Interviewer: The target is cytidine deaminase from Physalacriaceae: MSLSSAERDNLIRAAFEAKDKAYSRYSHFPVGAALLAQDGAIVQGCSVDNVSYVDTICAERVAIVKAVSDGITNFRALAITSNLFSAISPCGLCRQVLHEFCDPHMPILLIPSDYPSSDVKETTLGGLFPS

The starting design is an 85-residue minibinder: MSRIEEILRKVVKEQALGFIHHGDLLFRVDAFLDENGKLYVVLHAMREVKKDKYRELDLVERYAEDDKEAYEILKNRVEKVIENQ

In silico complex, binder last:
Amino acid sequence: MSLSSAERDNLIRAAFEAKDKAYSRYSHFPVGAALLAQDGAIVQGCSVDNVSYVDTICAERVAIVKAVSDGITNFRALAITSNLFSAISPCGLCRQVLHEFCDPHMPILLIPSDYPSSDVKETTLGGLFPS
Amino acid sequence: MSRIEEILRKVVKEQALGFIHHGDLLFRVDAFLDENGKLYVVLHAMREVKKDKYRELDLVERYAEDDKEAYEILKNRVEKVIENQ
Repeated sequence: MSLSSAERDNLIRAAFEAKDKAYSRYSHFPVGAALLAQDGAIVQGCSVDNVSYVDTICAERVAIVKAVSDGITNFRALAITSNLFSAISPCGLCRQVLHEFCDPHMPILLIPSDYPSSDVKETTLGGLFPS
Repeated sequence: MSRIEEILRKVVKEQALGFIHHGDLLFRVDAFLDENGKLYVVLHAMREVKKDKYRELDLVERYAEDDKEAYEILKNRVEKVIENQ
């Protein structure tokens, strides 16, 4: 991983901050995400529920759409946290959207709700798909 | 058709994310096509242990041949987890 300790800590913190803003009225399952741009900027996204569920926008997709809308299309890392006490992976739509913009070797930090009591699970975007 | 069945059919048909609440259980279910066009399903079965905090009870991640199989995989596991509680 090419992240410094400070970059990693800031990204994890940003993911938790994003989770606190989630609109989770229907799922009761808030998710927060943070993208680290090539230039060092952090773009946060939170999950936004919808009554239909299928129109729910996942945190990592919010982060990507927000970043791209601001002209940021190159990313170094993604952090994701939820209220699950183990790691949770992006949903299929988020995997496709991330795949469009992100290198398959880009690190993804999957952060249990009780971090730092539980360790971060690190994977790559390419590692999210079974081979 | 039960609410669980309605949600699962919609998840599979629309290749979307869904949530099912049943007592203190939460199921996060997902169906999508991989980069080769093969249908993949994911189910996290979770128990609420504190307000809005969850521990995982079961995880399903596998390919399905078609929508019918995807639906049956998800439905059978949801029902099994509910029965075991």

Where do they meet?

Designer: Mostly along target loops, including Tyr26 to Phe29, Val51 to Thr56 and Asn83 to Cys91, and on the helix bearing Gly92, Arg95 and Gln96. The binder presents a four-stranded sheet and its first helix. All structures and binding changes here come from a computational model, not from measurement.

Interviewer: The starting design is our incumbent, the best so far. What does Glu35→Gln do?

Designer: Predicted affinity holds steady. This binder loop residue only grazes target His99, and glutamine adds a faint touch on target Phe129. Its charge seems unimportant, and the incumbent stays.

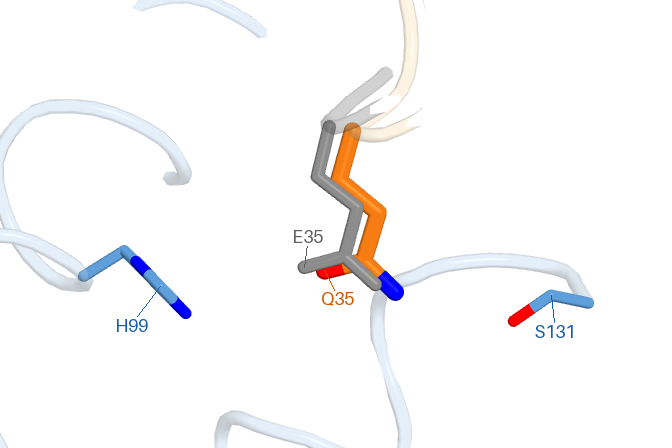
Glu35→Gln near target His99 and Ser131, with the old side chain gray, the new one orange and target residues blue. Throughout, dashed lines are the polar contacts of just the one model drawn; the text goes by what most predictions agree on, which may be fewer bonds.

Interviewer: And Leu33→Arg, on strand 2?

Designer: The design is about as likely to bind, by the model, so the mutation is not kept. Leucine hydrogen-bonds to target Gln96 through its backbone, while arginine merely brushes that residue, at no evident cost.

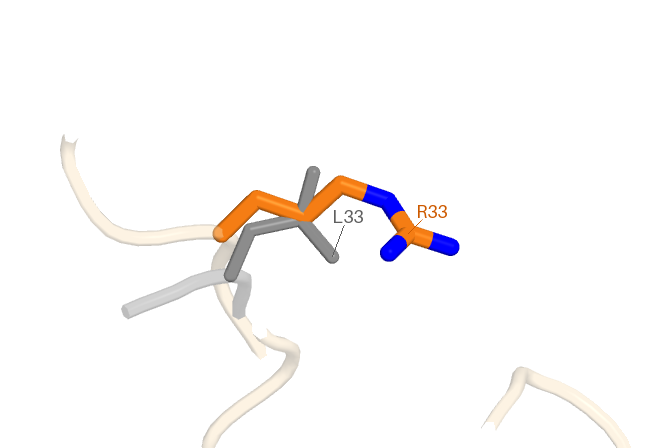
Leu33→Arg, with no target residue close enough to be drawn.

Interviewer: What about Tyr54→Ser, on strand 4?

Designer: Predicted affinity falls sharply, and the design is dropped. Tyrosine lies against target Phe29, Asn83 and Leu84 and hydrogen-bonds to the backbone of target His28. Serine keeps the backbone pairing with target Asn83 and Phe85, but cannot reach His28 or Phe29. The large ring probably ties these target loops together.

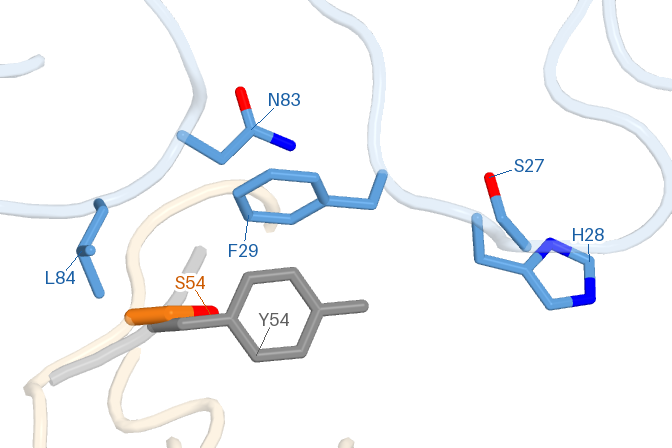
Tyr54→Ser among target Ser27, His28, Phe29, Asn83 and Leu84.

Interviewer: Suppose we combine Leu17→Met, Phe19→Tyr, Asp30→Val and Leu59→Glu.

Designer: That design is predicted to bind more weakly and is set aside. On strand 1, Met17 gains contact with target Thr56, while Tyr19 loses target Tyr53. On strand 2, Val30 cannot make aspartate's hydrogen bond to the backbone of target Gly92, and leaves target Cys91. Glu59 only skims target Ser89. The lost bond is a plausible cause, but these mutations are not separated.

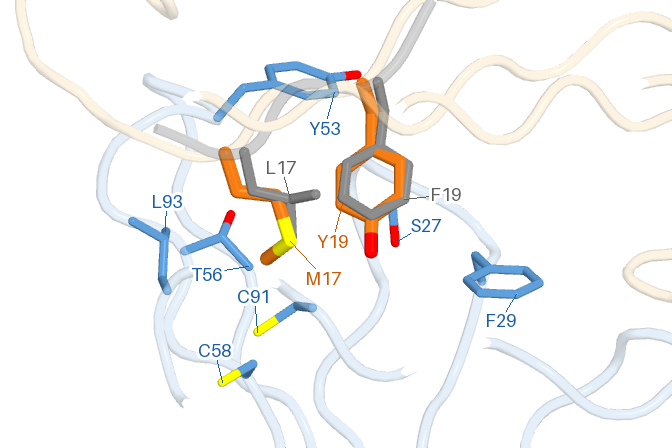
Phe19→Tyr and Leu17→Met near target Ser27, Phe29, Tyr53, Thr56 and Cys91.

Interviewer: How about Glu14→Leu, Phe32→Leu, Leu33→Phe and Tyr63→Phe?

Designer: Binding is less likely, by the model, so the incumbent stands. Leu14 settles against target Val54, and Phe63 against target Pro130. However, Leu32 shifts from target Gly92 and Arg95 to Leu93 and Gln96, and Phe33 loses the backbone bond to Gln96. The disturbance on strand 2 may outweigh the new hydrophobic contacts.

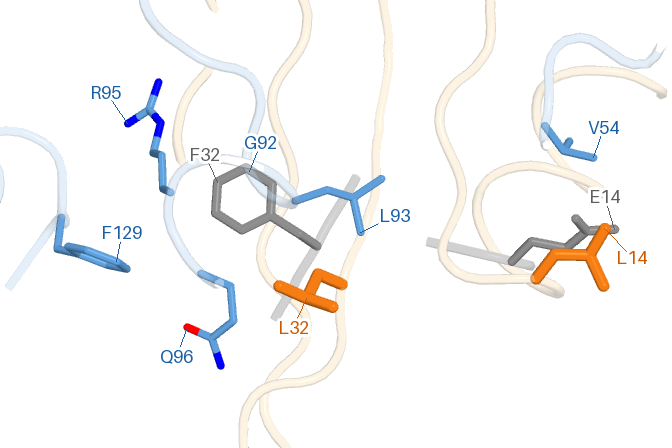
Phe32→Leu and Glu14→Leu near target Val54, Gly92, Leu93, Arg95 and Gln96.

Interviewer: What does Lys53→Arg do on strand 4?

Designer: It leaves predicted affinity level and is not adopted. Both side chains rest on target Asn83 and Phe85 and hydrogen-bond to target Ser113. Arginine adds a bond to Asn83, but still puts a positive charge beside target Lys19.

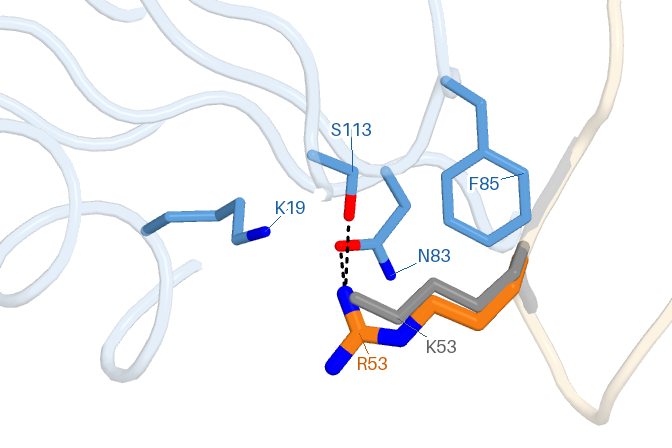
Lys53→Arg beside target Lys19, Asn83, Phe85 and Ser113.

Interviewer: Take Lys10→Arg, Glu14→Gly, Phe19→Tyr and Asn36→Lys together.

Designer: The model finds binding about equally likely, and the incumbent remains. On the first helix, Arg10 adds a salt bridge to target Asp55, while Gly14 loses a slight touch on target Val54. Tyr19 gains target Thr56 and pairs its backbone with target Tyr53. Position 36 stays clear of the target. The added contacts bring no net gain.

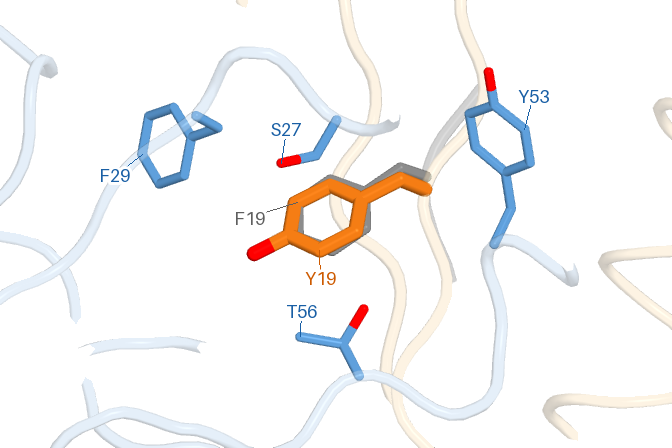
Phe19→Tyr among target Ser27, Phe29, Tyr53 and Thr56.

Interviewer: And Leu8→Ile, Tyr40→Asp, His44→Leu and Glu79→Lys?

Designer: Predicted affinity hardly moves, so none is retained. Binder positions 8 and 79 make no lasting target contact. On strand 3, Asp40 loosens tyrosine's contact with target Pro130, and Leu44 trades target Ile88 for Leu84. That strand seems tolerant, although opposing effects could cancel.

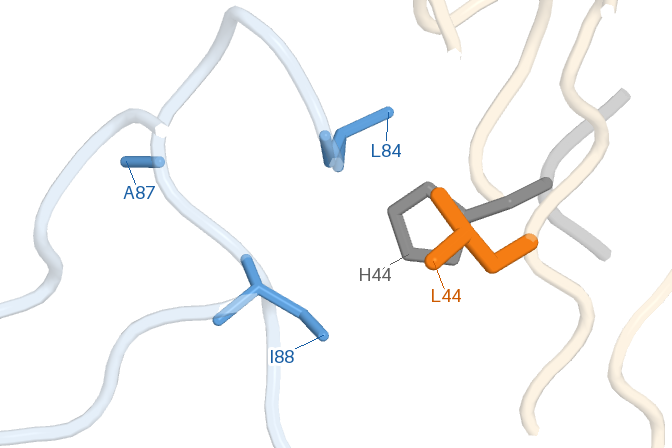
His44→Leu near target Leu84, Ala87 and Ile88.

Interviewer: What happens with Arg3→Val, Asp52→Ser, Tyr54→Ala and Tyr63→Trp?

Designer: The design is predicted to bind far more weakly and is discarded. Ala54 keeps only its backbone pairing with target Asn83 and Phe85. Ser52 preserves a backbone bond to Asn83, Val3 loses a glancing contact with target Tyr53, and Trp63 still just grazes target Pro130. Given the earlier serine result at position 54, the missing ring is the likeliest cause.

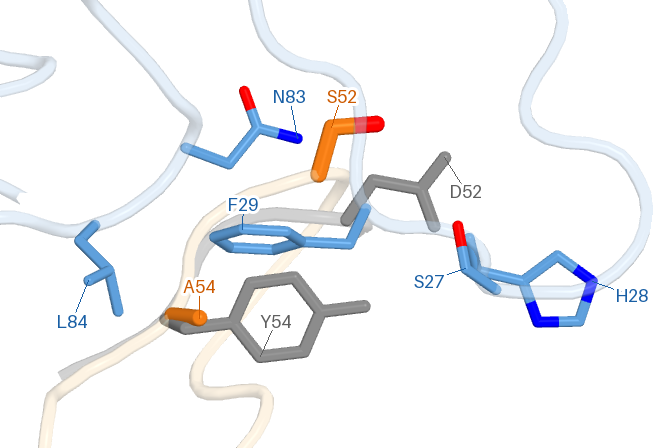
Tyr54→Ala and Asp52→Ser near target Ser27, His28, Phe29, Asn83 and Leu84.

Interviewer: Now consider Lys10→Arg, His21→Asn, Phe32→Trp and Leu33→Arg.

Designer: Predicted affinity rises, and this becomes the incumbent. Arg10 forms the salt bridge to target Asp55. On strand 1, Asn21 hydrogen-bonds to the backbone of target Tyr26, where histidine bonds to Ser27. Trp32 covers target Gly92 and Arg95 with a broader ring, and Arg33 keeps the backbone bond to target Gln96. Arg33 alone and Arg10 in another combination bring no gain, which points toward Trp32 or Asn21 without isolating either.

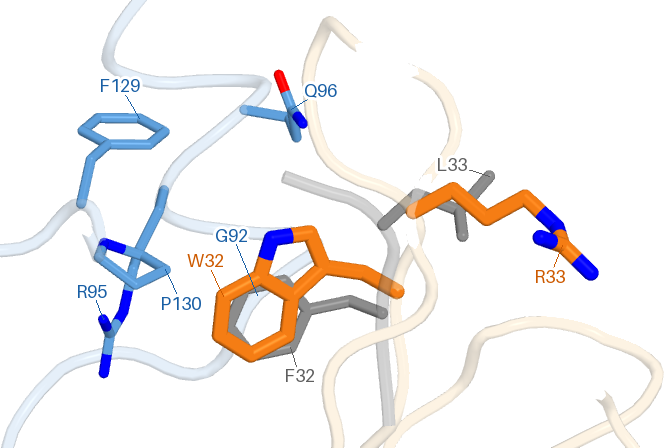
Phe32→Trp and Leu33→Arg near target Gly92, Arg95, Gln96, Phe129 and Pro130.

Interviewer: From that incumbent, what does Gly18→Tyr do?

Designer: It is predicted to weaken binding, so glycine stays. The new ring on strand 1 presses against target Tyr53 and Val54, which glycine only skims. But binder Ile7 and Arg10 lose Val54, and the salt bridge to target Asp55 disappears. The bulk probably crowds the first helix away from that loop.

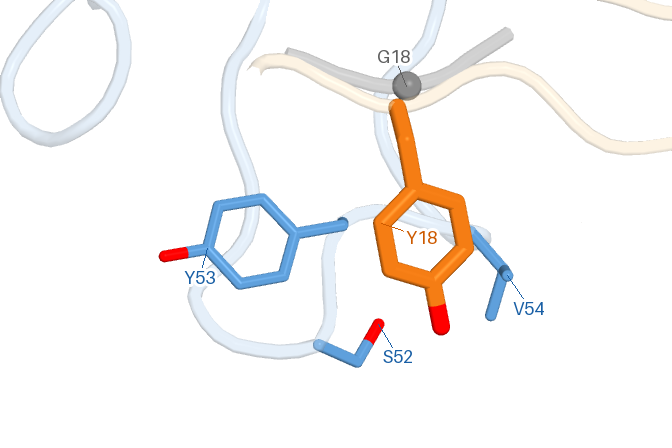
Gly18→Tyr beside target Ser52, Tyr53 and Val54.

Interviewer: And Asp52→Asn, in the loop before strand 4?

Designer: Predicted affinity is essentially unchanged, and aspartate stays. Either residue bonds to target Asn83 through its own backbone, which may be why the charge matters little.

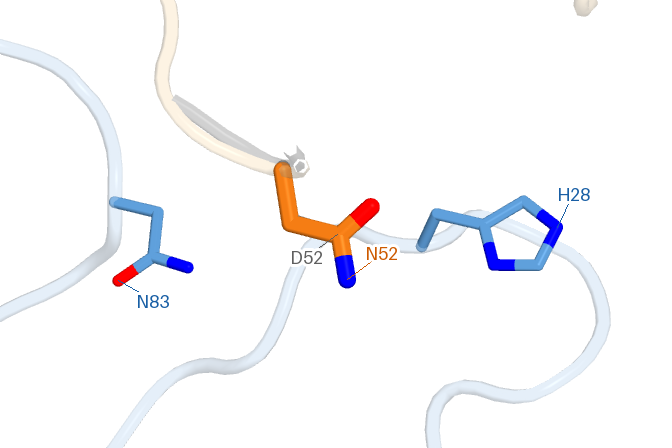
Asp52→Asn near target His28 and Asn83.

Interviewer: What about Arg3→Met, early in the first helix?

Designer: The design is predicted to bind about as tightly, and the incumbent holds. Arginine has only a marginal contact with target Tyr53 here, so little seems lost when methionine makes none.

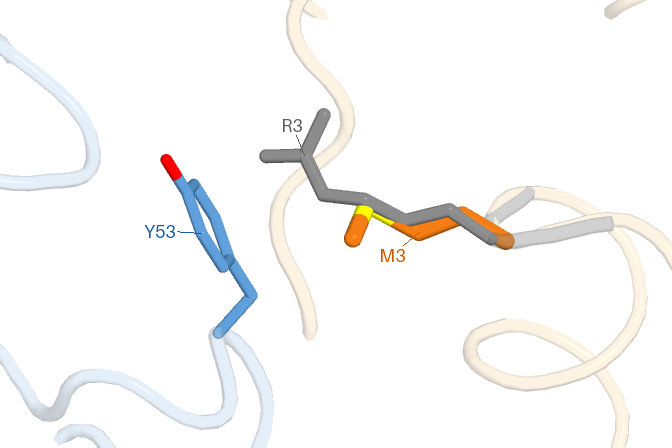
Arg3→Met near target Tyr53.

Interviewer: How does the combination Arg10→Lys, Asp30→Glu, Trp32→Phe and Asp52→Glu fare?

Designer: It is less likely to bind, by the model, and is not kept. Lys10 loses the salt bridge to target Asp55, and Phe32 keeps target Gly92 but loses Arg95. Glu30 preserves aspartate's contacts, while Glu52 adds a hydrogen bond to target His28. The reversions at 10 and 32 are plausible causes, though neither is isolated.

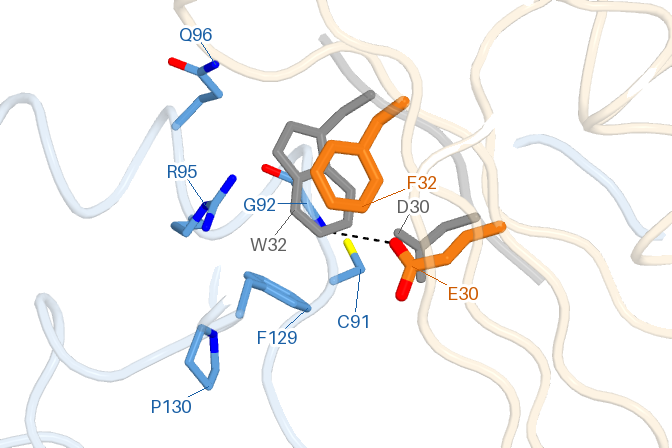
Trp32→Phe and Asp30→Glu near target Cys91, Gly92, Arg95, Gln96 and Pro130.

Interviewer: What does Tyr40→Asn do by itself?

Designer: Predicted affinity stays about the same, and tyrosine remains. The smaller asparagine still meets target Pro130, so this strand 3 position apparently needs no ring.

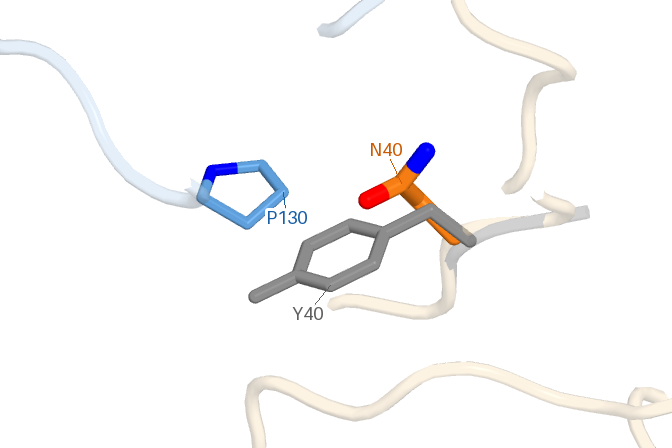
Tyr40→Asn beside target Pro130.

Interviewer: And Arg10→Lys, Trp32→Phe, Tyr40→Asn and Glu65→Lys together?

Designer: Predicted affinity falls, so the incumbent stands. This time Lys10 keeps the salt bridge to target Asp55, but Phe32 again loses target Arg95. Asn40 drifts off target Pro130, and loop position 65 stays away from the target. Since Asn40 alone is neutral and the bridge survives, losing tryptophan is the leading suspect.

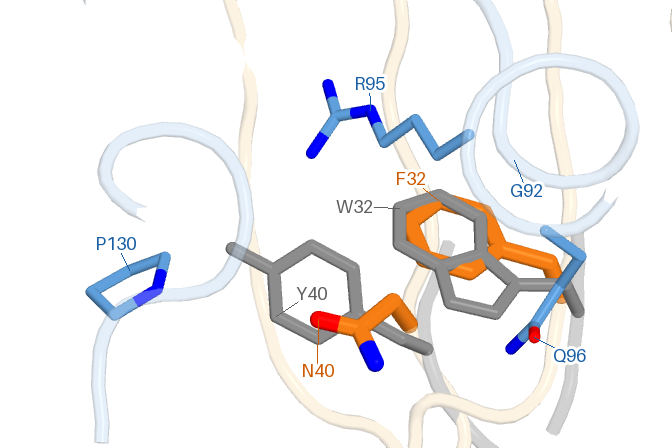
Trp32→Phe and Tyr40→Asn near target Gly92, Arg95, Gln96 and Pro130.

Interviewer: What about Leu17→Val, on strand 1?

Designer: This design is predicted to bind more tightly and becomes the incumbent. Both residues touch target Cys91, so that contact does not explain the gain. Elsewhere, binder Arg3 bonds to the backbone of target Val51, binder Val11 meets target Val54, and Trp32 reaches target Pro130. The shorter, branched valine suits a strand and may let the binder seat more closely.

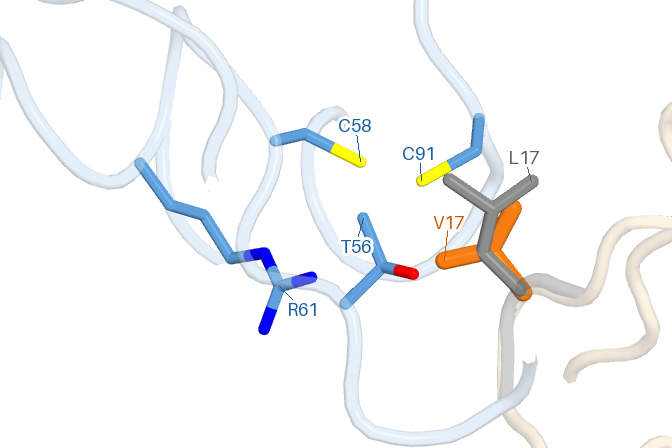
Leu17→Val among target Thr56, Cys58, Arg61 and Cys91.

Interviewer: And Asp30→Val alone, on strand 2?

Designer: The model predicts weaker binding, and aspartate stays. Valine gives up the hydrogen bond to the backbone of target Gly92 and the contact with target Cys91. Binder Trp32 and Tyr63 also lose target Pro130. A carboxylate probably suits this spot because it can accept a bond from a backbone amide at the start of the target helix.

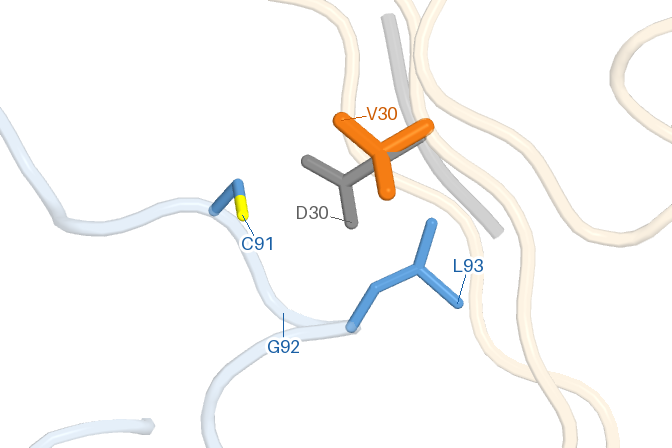
Asp30→Val beside target Cys91, Gly92 and Leu93.

Interviewer: Which design is best overall?

Designer: The one carrying Lys10→Arg, Leu17→Val, His21→Asn, Phe32→Trp and Leu33→Arg, which is predicted to bind more tightly than the start and has a confidently modelled interface: MSRIEEILRRVVKEQAVGFINHGDLLFRVDAWRDENGKLYVVLHAMREVKKDKYRELDLVERYAEDDKEAYEILKNRVEKVIENQ

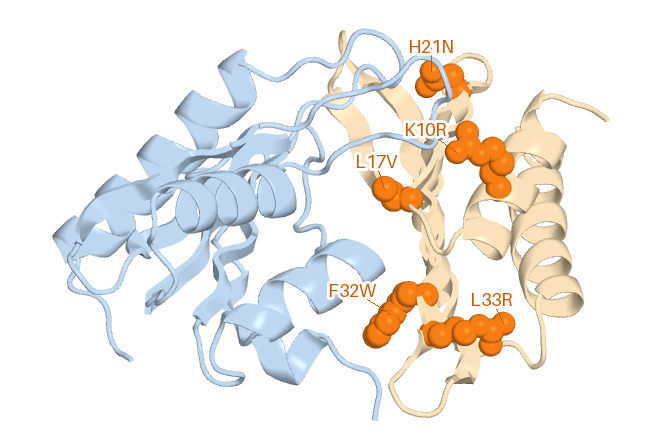
The whole final complex, with the target pale blue, the binder pale orange and side chains that differ from the start as orange spheres.

Interviewer: So what does this target want from a binder?

Designer: Above all, the predictions favor tyrosine at binder position 54, spanning target His28, Phe29 and Leu84 while its backbone pairs with Asn83 and Phe85. They favor a hydrogen-bond acceptor such as aspartate at 30, facing target Gly92, and a compact valine at 17, against target Cys91. Tryptophan at 32, across target Gly92, Arg95 and Pro130, also looks favorable, though the evidence comes only from combinations.

In the best model, binder Phe19 and Asn21 hold the target's Tyr26 to Phe29 loop, while Ile7, Arg10 and Val11 gather around target Val54, with Arg10 bridging to Asp55. Their individual worth is less certain. Binder positions 3, 33, 35, 40, 52 and 53 each tolerate a substitution with little predicted change.

The predictions argue against a small residue at 54, valine at 30, bulk at 18 and probably a smaller side chain at 32. They give little reason to add a contact if it displaces those already in place.